# A nanobody against an Aerococcus cysteine desulfurase, substitution by substitution

The target, a cysteine desulfurase from Aerococcus (possibly a single domain of it): MAFKEKEQLKGSQKTYQVHPNCKAYTLRDYGFTSTKVGNYQIEIPIRPEFQASHYLLLKVQIDKSVDKLQMNVTNKTGLKAVNVYQNSDMADLAKRLEEILADLVENQVLAINED

The starting binder, a 126-residue nanobody: EVQLVESGGGLVQPGGSLRLSCAASGRRLEDLSAAWYRQAPGKGRELVAGILFSGETKYADSVKGRFTISRDNAKNTLYLQMNSLRPEDTAVYYCVAGWGSGGGTTLEDLKNYGYWGQGTLVTVSS

Here is the predicted structure of the unmutated complex.
Amino acid sequence: MAFKEKEQLKGSQKTYQVHPNCKAYTLRDYGFTSTKVGNYQIEIPIRPEFQASHYLLLKVQIDKSVDKLQMNVTNKTGLKAVNVYQNSDMADLAKRLEEILADLVENQVLAINED
Amino acid sequence: EVQLVESGGGLVQPGGSLRLSCAASGRRLEDLSAAWYRQAPGKGRELVAGILFSGETKYADSVKGRFTISRDNAKNTLYLQMNSLRPEDTAVYYCVAGWGSGGGTTLEDLKNYGYWGQGTLVTVSS
């Protein structure tokens, strides 16, 4: 997948970039792991307020220069992209995703890009 | 920013039982993978039991059938029920938790990238 300076999840109106203050230690402290080629990745479950077996995954990848990113939301196997904003049946998942993204912003991993 | 505090260790006779607790704060344990590691005197840290964020559990062969990992999401607490304890179970037991990475098991990643508690000592001796 191509790394981008700005990334927008399918169906979202918000665009994100790597936070200007984000460093390699910021990523490690948040819980990212390194890939074999030196990039950074994390997989965060997006689950309803309760239970366990129904969840999606937010995958965030940041390049080794801590400059560009790729994000997507998938089913729990990682094989199928999901647009959580597509219909109201997924409103609880979309709300949780927004909370996760806000936490990434609060911890200076991501920044909202105001186009 | 995740803090983990273990409790429940102590001195117990062979064949006895203990229940370890690990209280988590800062993040919801239900969203993390978590594990118990232990370190015996003079040895490295080894995986005892893990629970992935999916709910899937894994156990070291040496503890299968004797130990049970569980979590209580309402109390944000991880547990290790230890039955039929043996002298070789003597160790400091650590709680570890962290995010998933890369689609595989996250337990090896927890050892290197997870948040660690301070440990609780379990001594099995007659």

The site centres on a target strand running from Q41 to P45, together with strand residues T33, S34 and L57. Loops add G31, F32, Y55 and the stretch from R47 to F50, while helices supply D29, Y30, R96 and D103. The nanobody meets this mixed hydrophobic and charged surface with all three CDRs. Numbering is sequential along each chain and follows no antibody scheme.

All structures and binding changes here are computational predictions, not experimental observations. Each mutant is built on and compared with the parent sequence, meaning the best design up to that point.

## CDR3 at the target strand, CDR1 at the arginines

The mutant carrying G100Y and L110F, both in CDR3, is predicted to have reduced affinity. In the parent, binder G100 forms a main-chain to main-chain hydrogen bond with target E43, while L110 has no steady contact. The mutant cannot be placed reliably on the target, so there are no new contacts to read. I suspect a ring is hard to fit where two backbones meet, but this pair does not separate the two substitutions.

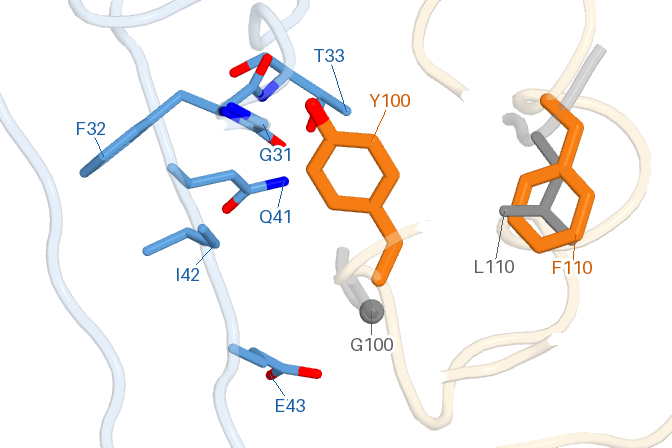
G100Y and L110F overlaid on the parent's pose near target G31 to T33 and Q41 to E43, with old side chains gray, new ones orange and target residues blue. In every panel, a dashed line is a polar contact in that particular model; some don't hold up in repeat predictions, and the text doesn't count them.

With D31I in CDR1, the binder's modelled hold on the target loosens. The aspartate rests against target P45 and forms salt bridges with target R47 and R96. Isoleucine could in principle still cover the proline, but it offers the arginines no charge. No dependable complex emerges, so blaming the salt bridges is an inference.

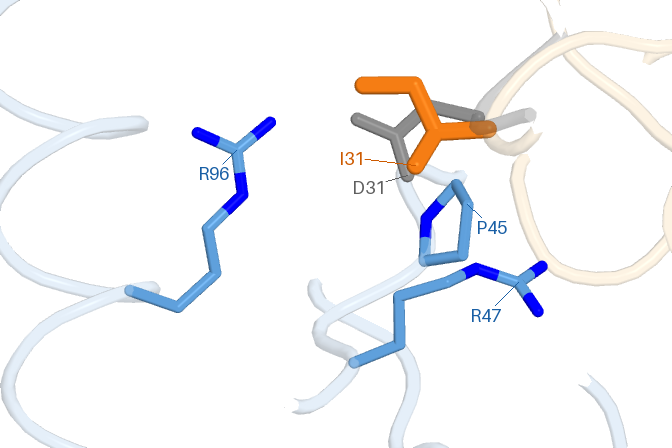
D31I overlaid on the parent's pose, with target P45, R47 and R96.

For S101K in CDR3, the prediction is poorer binding. The small serine lies against target T33, whereas the lysine mutant has no well-defined position on the target. A long, charged side chain may be difficult to accommodate right beside the backbone pairing at binder G100.

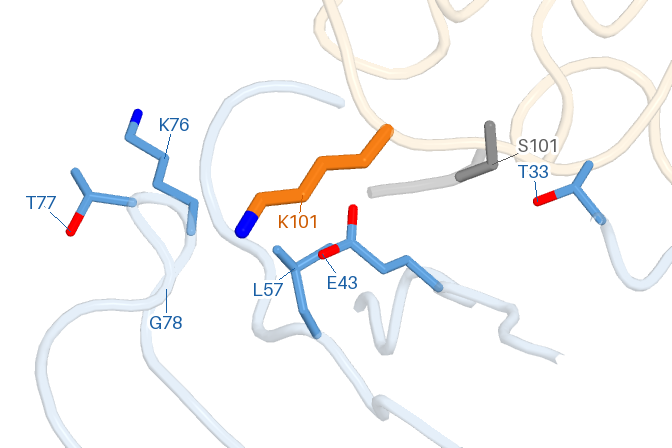
S101K on the parent's pose, with target T33, E43, L57 and K76 to G78.

Computed against the parent sequence, R28W in CDR1 is strongly negative for binding. Binder R28 sits near target R96, a pairing of like charges that looks unfavorable on paper. Tryptophan removes that charge and adds a bulky ring, and the model no longer settles on a complex. The parent's contacts do not explain so large a loss.

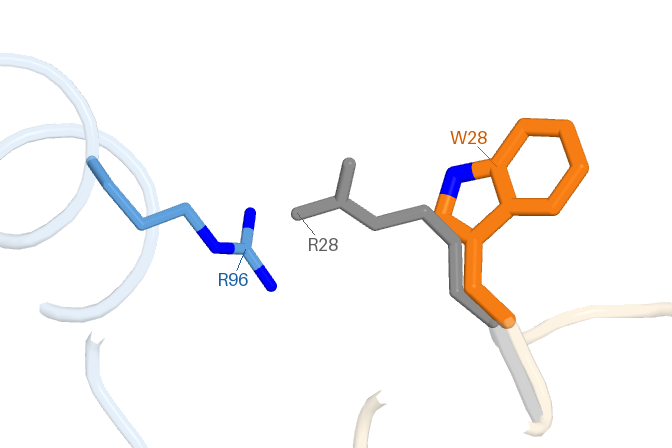
R28W on the parent's pose, beside target R96.

After D31S, the binder is expected to lose a great deal of affinity. Serine is polar, but it is neutral and too short to stand in for a carboxylate between target R47 and R96, and the mutant's placement is uncertain. Since hydrophobic and polar replacements both fall short, the charge probably matters. Serine may fare worse than isoleucine because it also offers target P45 less surface.

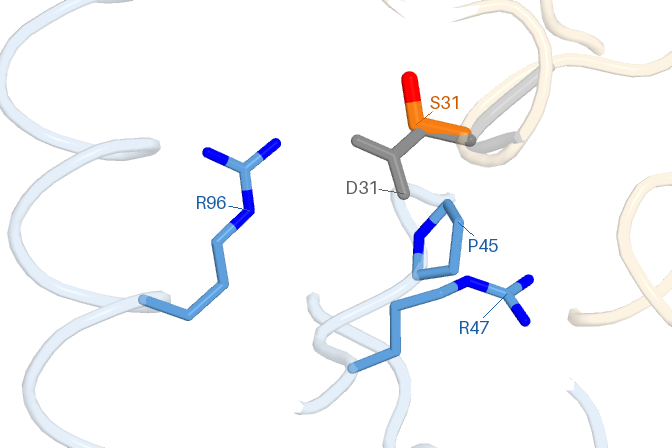
D31S overlaid on the parent's pose, with target P45, R47 and R96.

G102K in CDR3 is modelled as an affinity-reducing change. The glycine only grazes target Q41 and E43, and one could imagine a lysine reaching that glutamate, but no trustworthy structure supports the idea. Perhaps the loop needs glycine's conformational freedom here, as the contacts alone say little.

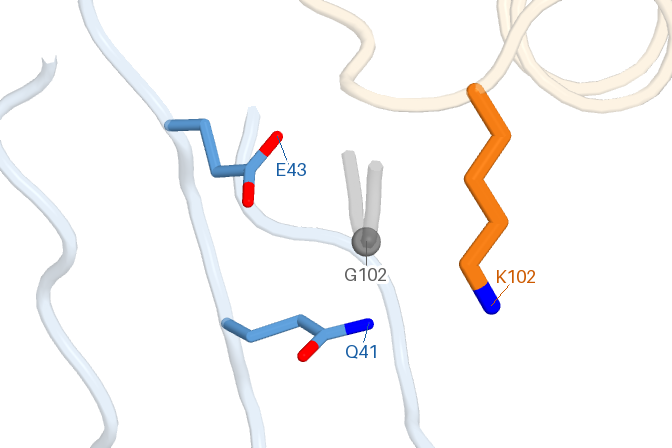
G102K on the parent's pose, near target Q41 and E43.

With R27Y in CDR1 and W99M in CDR3, the predicted grip weakens. In the parent, binder R27 leans on target Y30 and forms a salt bridge with D103. Binder W99 hydrogen-bonds to the backbone of target Y30 and covers G31, I42, I44 and P45. Tyrosine lacks the charge, and methionine has neither the indole NH nor its broad face. The mutant gives no reliable complex, and either substitution could be responsible.

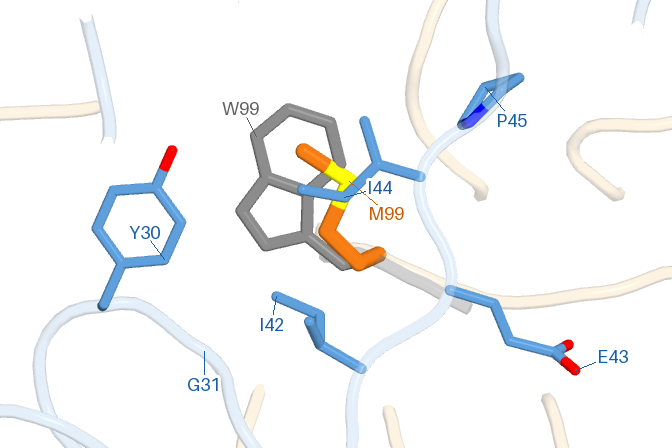
W99M on the parent's pose, among target Y30, G31 and I42 to P45.

The computed verdict on R28E is much poorer binding. Reversing the charge ought to turn repulsion from target R96 into attraction, yet the mutant finds no convincing position. Taken with the tryptophan result, this suggests that binder R28 contributes something that simple charge pairing misses. An acid might also sit badly so close to the binder's own E30 and D31.

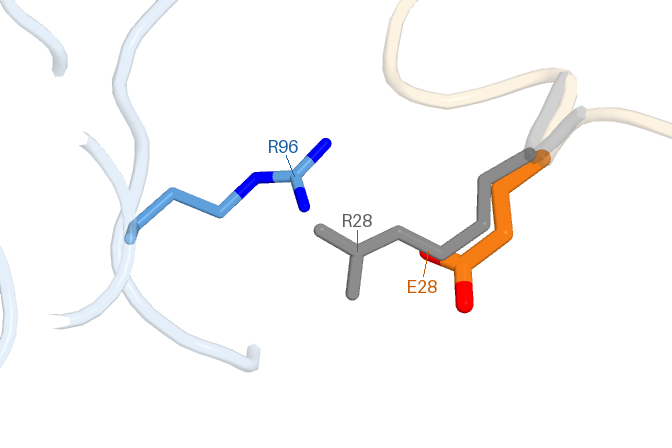
R28E on the parent's pose, beside target R96.

## CDR2 at target P45 and the far end of CDR3

Set against the parent sequence, which is still the starting design, F53V with Y113T computes as strongly negative for binding. Binder F53 in CDR2 fits against target P45, Y55 and L57, and its backbone hydrogen-bonds to R47. Binder Y113 in CDR3 rests on target T33. Both rings give way to short, branched side chains, and the binding mode becomes unclear. Lost packing is the likely cause, though I cannot apportion it between the positions.

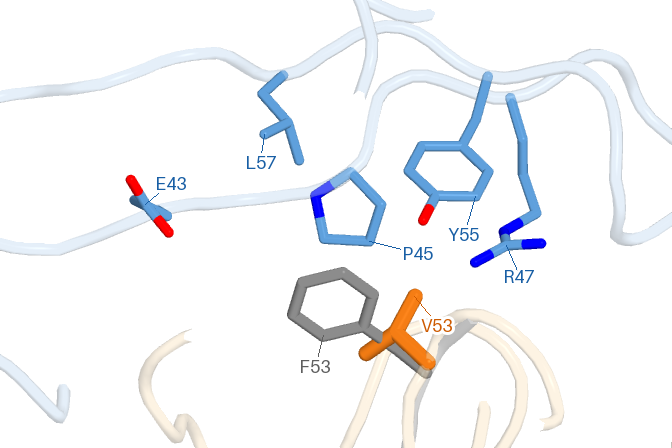
F53V on the parent's pose, with target E43, P45, R47, Y55 and L57.

After F53Y in CDR2 and Y115F in CDR3, the binder is predicted to show a large gain in affinity. Y53 keeps the packing against target P45, Y55 and L57 and the backbone bond to R47, and its hydroxyl adds a hydrogen bond to target E43. At binder position 115, losing the hydroxyl removes hydrogen bonds to the backbone of target D29 and Y30, and the ring instead lies against D29, Y30 and G31.

Elsewhere, binder R27 trades its salt bridge with target D103 for a hydrogen bond to the Y30 backbone, binder Y113 picks up target S34, and binder W99 loses touch with target P45. The new bond to E43 is an attractive explanation, since it adds a polar partner without giving up the ring's packing, but neither substitution is tested alone. Both are carried forward in the new parent sequence.

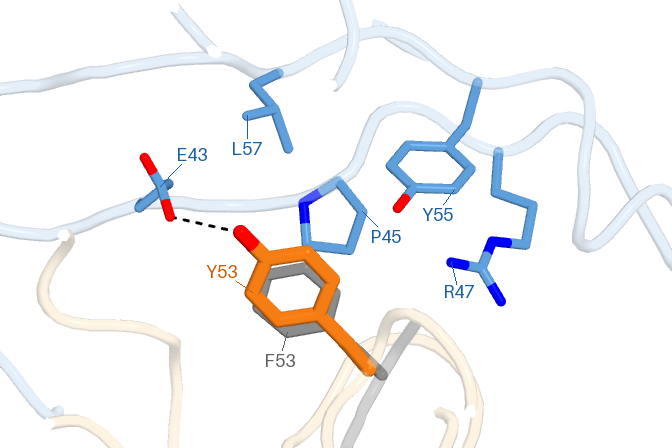
F53Y with target E43, P45, R47, Y55 and L57.

## The backbone pairing and the target's R47 loop

On this parent, G100Y alone is predicted to reduce affinity sharply. The glycine again pairs its backbone with that of target E43, and with tyrosine there the model yields no credible complex. The substitution is therefore costly without L110F. Most likely this close approach needs the small size or the backbone angles that glycine allows.

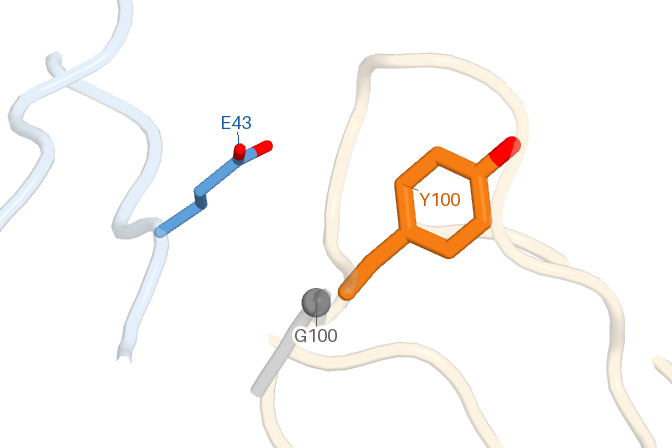
G100Y beside target E43.

With R28Q and D31F together, the modelled hold loosens greatly. In the current parent, binder R28 hydrogen-bonds to the backbone of target R47 while remaining near R96, which offers a possible role for this arginine. Binder D31 touches target P45 and forms a salt bridge with R96. Glutamine shortens the reach at one position and phenylalanine removes the charge at the other. The mutant's pose is unresolved and the effects cannot be separated, but the result agrees with the single substitutions at both positions.

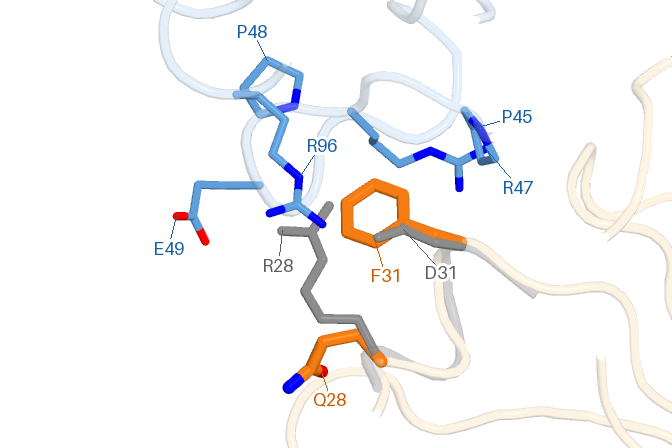
R28Q and D31F on the parent's pose, with target P45, R47, P48, E49 and R96.

## The flanks of the site, around target T33, D29 and F50

For Y113S, the calculation gives poorer binding. The tyrosine lies across target T33 and S34, whereas serine only brushes F32 and T33. Framework residue R71 of the binder also ceases to sit near the like charge of target R47, but any relief is apparently not enough. The ring seems to provide useful contact area, and Y113 stays.

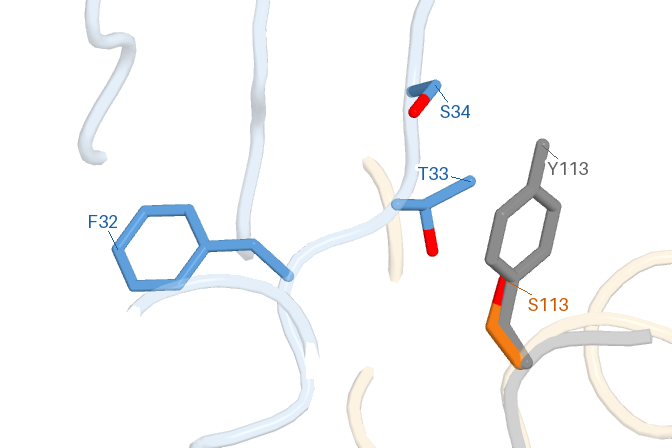
Y113S with target F32, T33 and S34.

Computed against the parent sequence, F115K is positive for binding. The ring's packing against target D29, Y30 and G31 gives way to a hydrogen bond from lysine to the D29 backbone. Binder R27 regains its salt bridge with target D103 and releases the Y30 backbone, while binder R28 now rests against target F50. A flexible hydrogen-bond donor may suit this stretch of backbone better than a bare ring, although the CDR1 adjustments could also contribute. K115 joins the parent sequence.

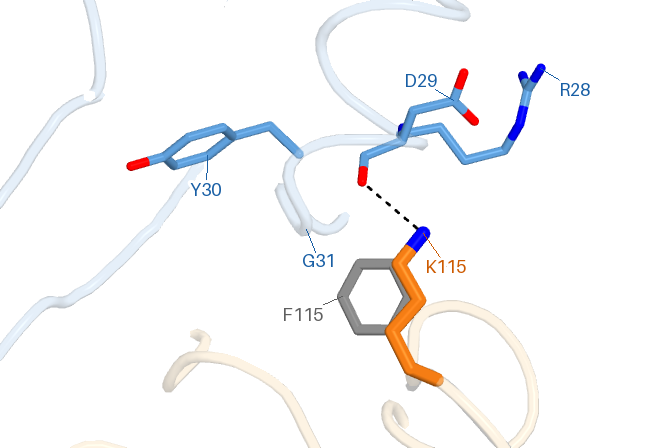
F115K with the target's R28, D29, Y30 and G31.

After R28I and K115R, a large loss in affinity is expected. In the parent, binder R28 bonds to the target R47 backbone and lies against F50, and binder K115 bonds to the target D29 backbone. The mutant cannot be positioned with any assurance. Arginine at 115 could still donate a hydrogen bond, whereas an isoleucine side chain at 28 cannot. Given the other results at 28, I suspect R28I, but K115R is never tried alone. Neither is kept.

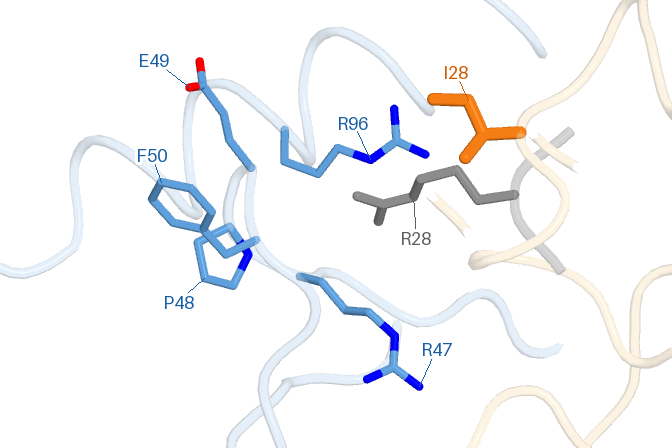
R28I with target R47, P48, E49, F50 and R96.

## The interface as a whole

The best design of the series carries F53Y and Y115K relative to the start, and is predicted to bind far better, with a confidently modelled interface.

Its sequence: EVQLVESGGGLVQPGGSLRLSCAASGRRLEDLSAAWYRQAPGKGRELVAGILYSGETKYADSVKGRFTISRDNAKNTLYLQMNSLRPEDTAVYYCVAGWGSGGGTTLEDLKNYGKWGQGTLVTVSS

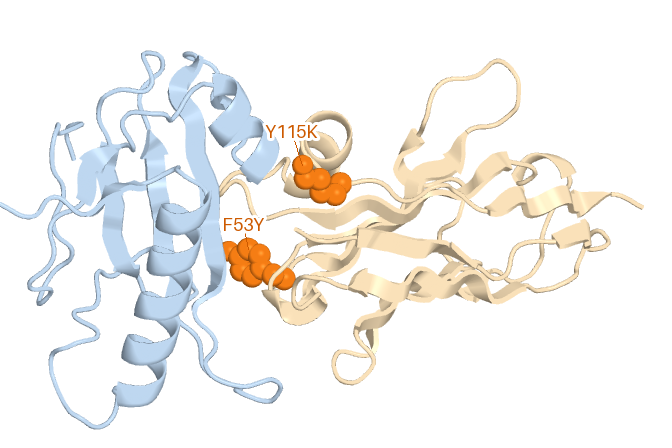
The whole final complex, with the target pale blue, the binder pale orange and the side chains that differ from the start as orange spheres.

The predictions favor a binder that covers the target's central strand with aromatic rings and approaches its backbone closely. That means tryptophan at binder position 99, against target Y30, G31, I42 and I44, and tyrosine at 53, covering target P45, Y55 and L57 while bonding to E43. The evidence for both comes from contacts and paired substitutions. Binder G100 supplies the backbone pairing with E43, and its neighbors S101 and G102 are best left small.

Around this core, the favored binder keeps a ring at 113 against target T33 and a lysine at 115 for the target D29 backbone. Its CDR1 stays charged, with R27 facing target D103, E30 facing target R47, D31 facing target R96, and R28 reaching the target's R47 backbone and F50.

The predictions argue against bulky side chains at binder positions 100 to 102, neutral residues at 31, and trimming the ring at 113. They also argue against replacing binder R28 merely because it lies near a like charge, since every mutant that does so is predicted to bind far worse.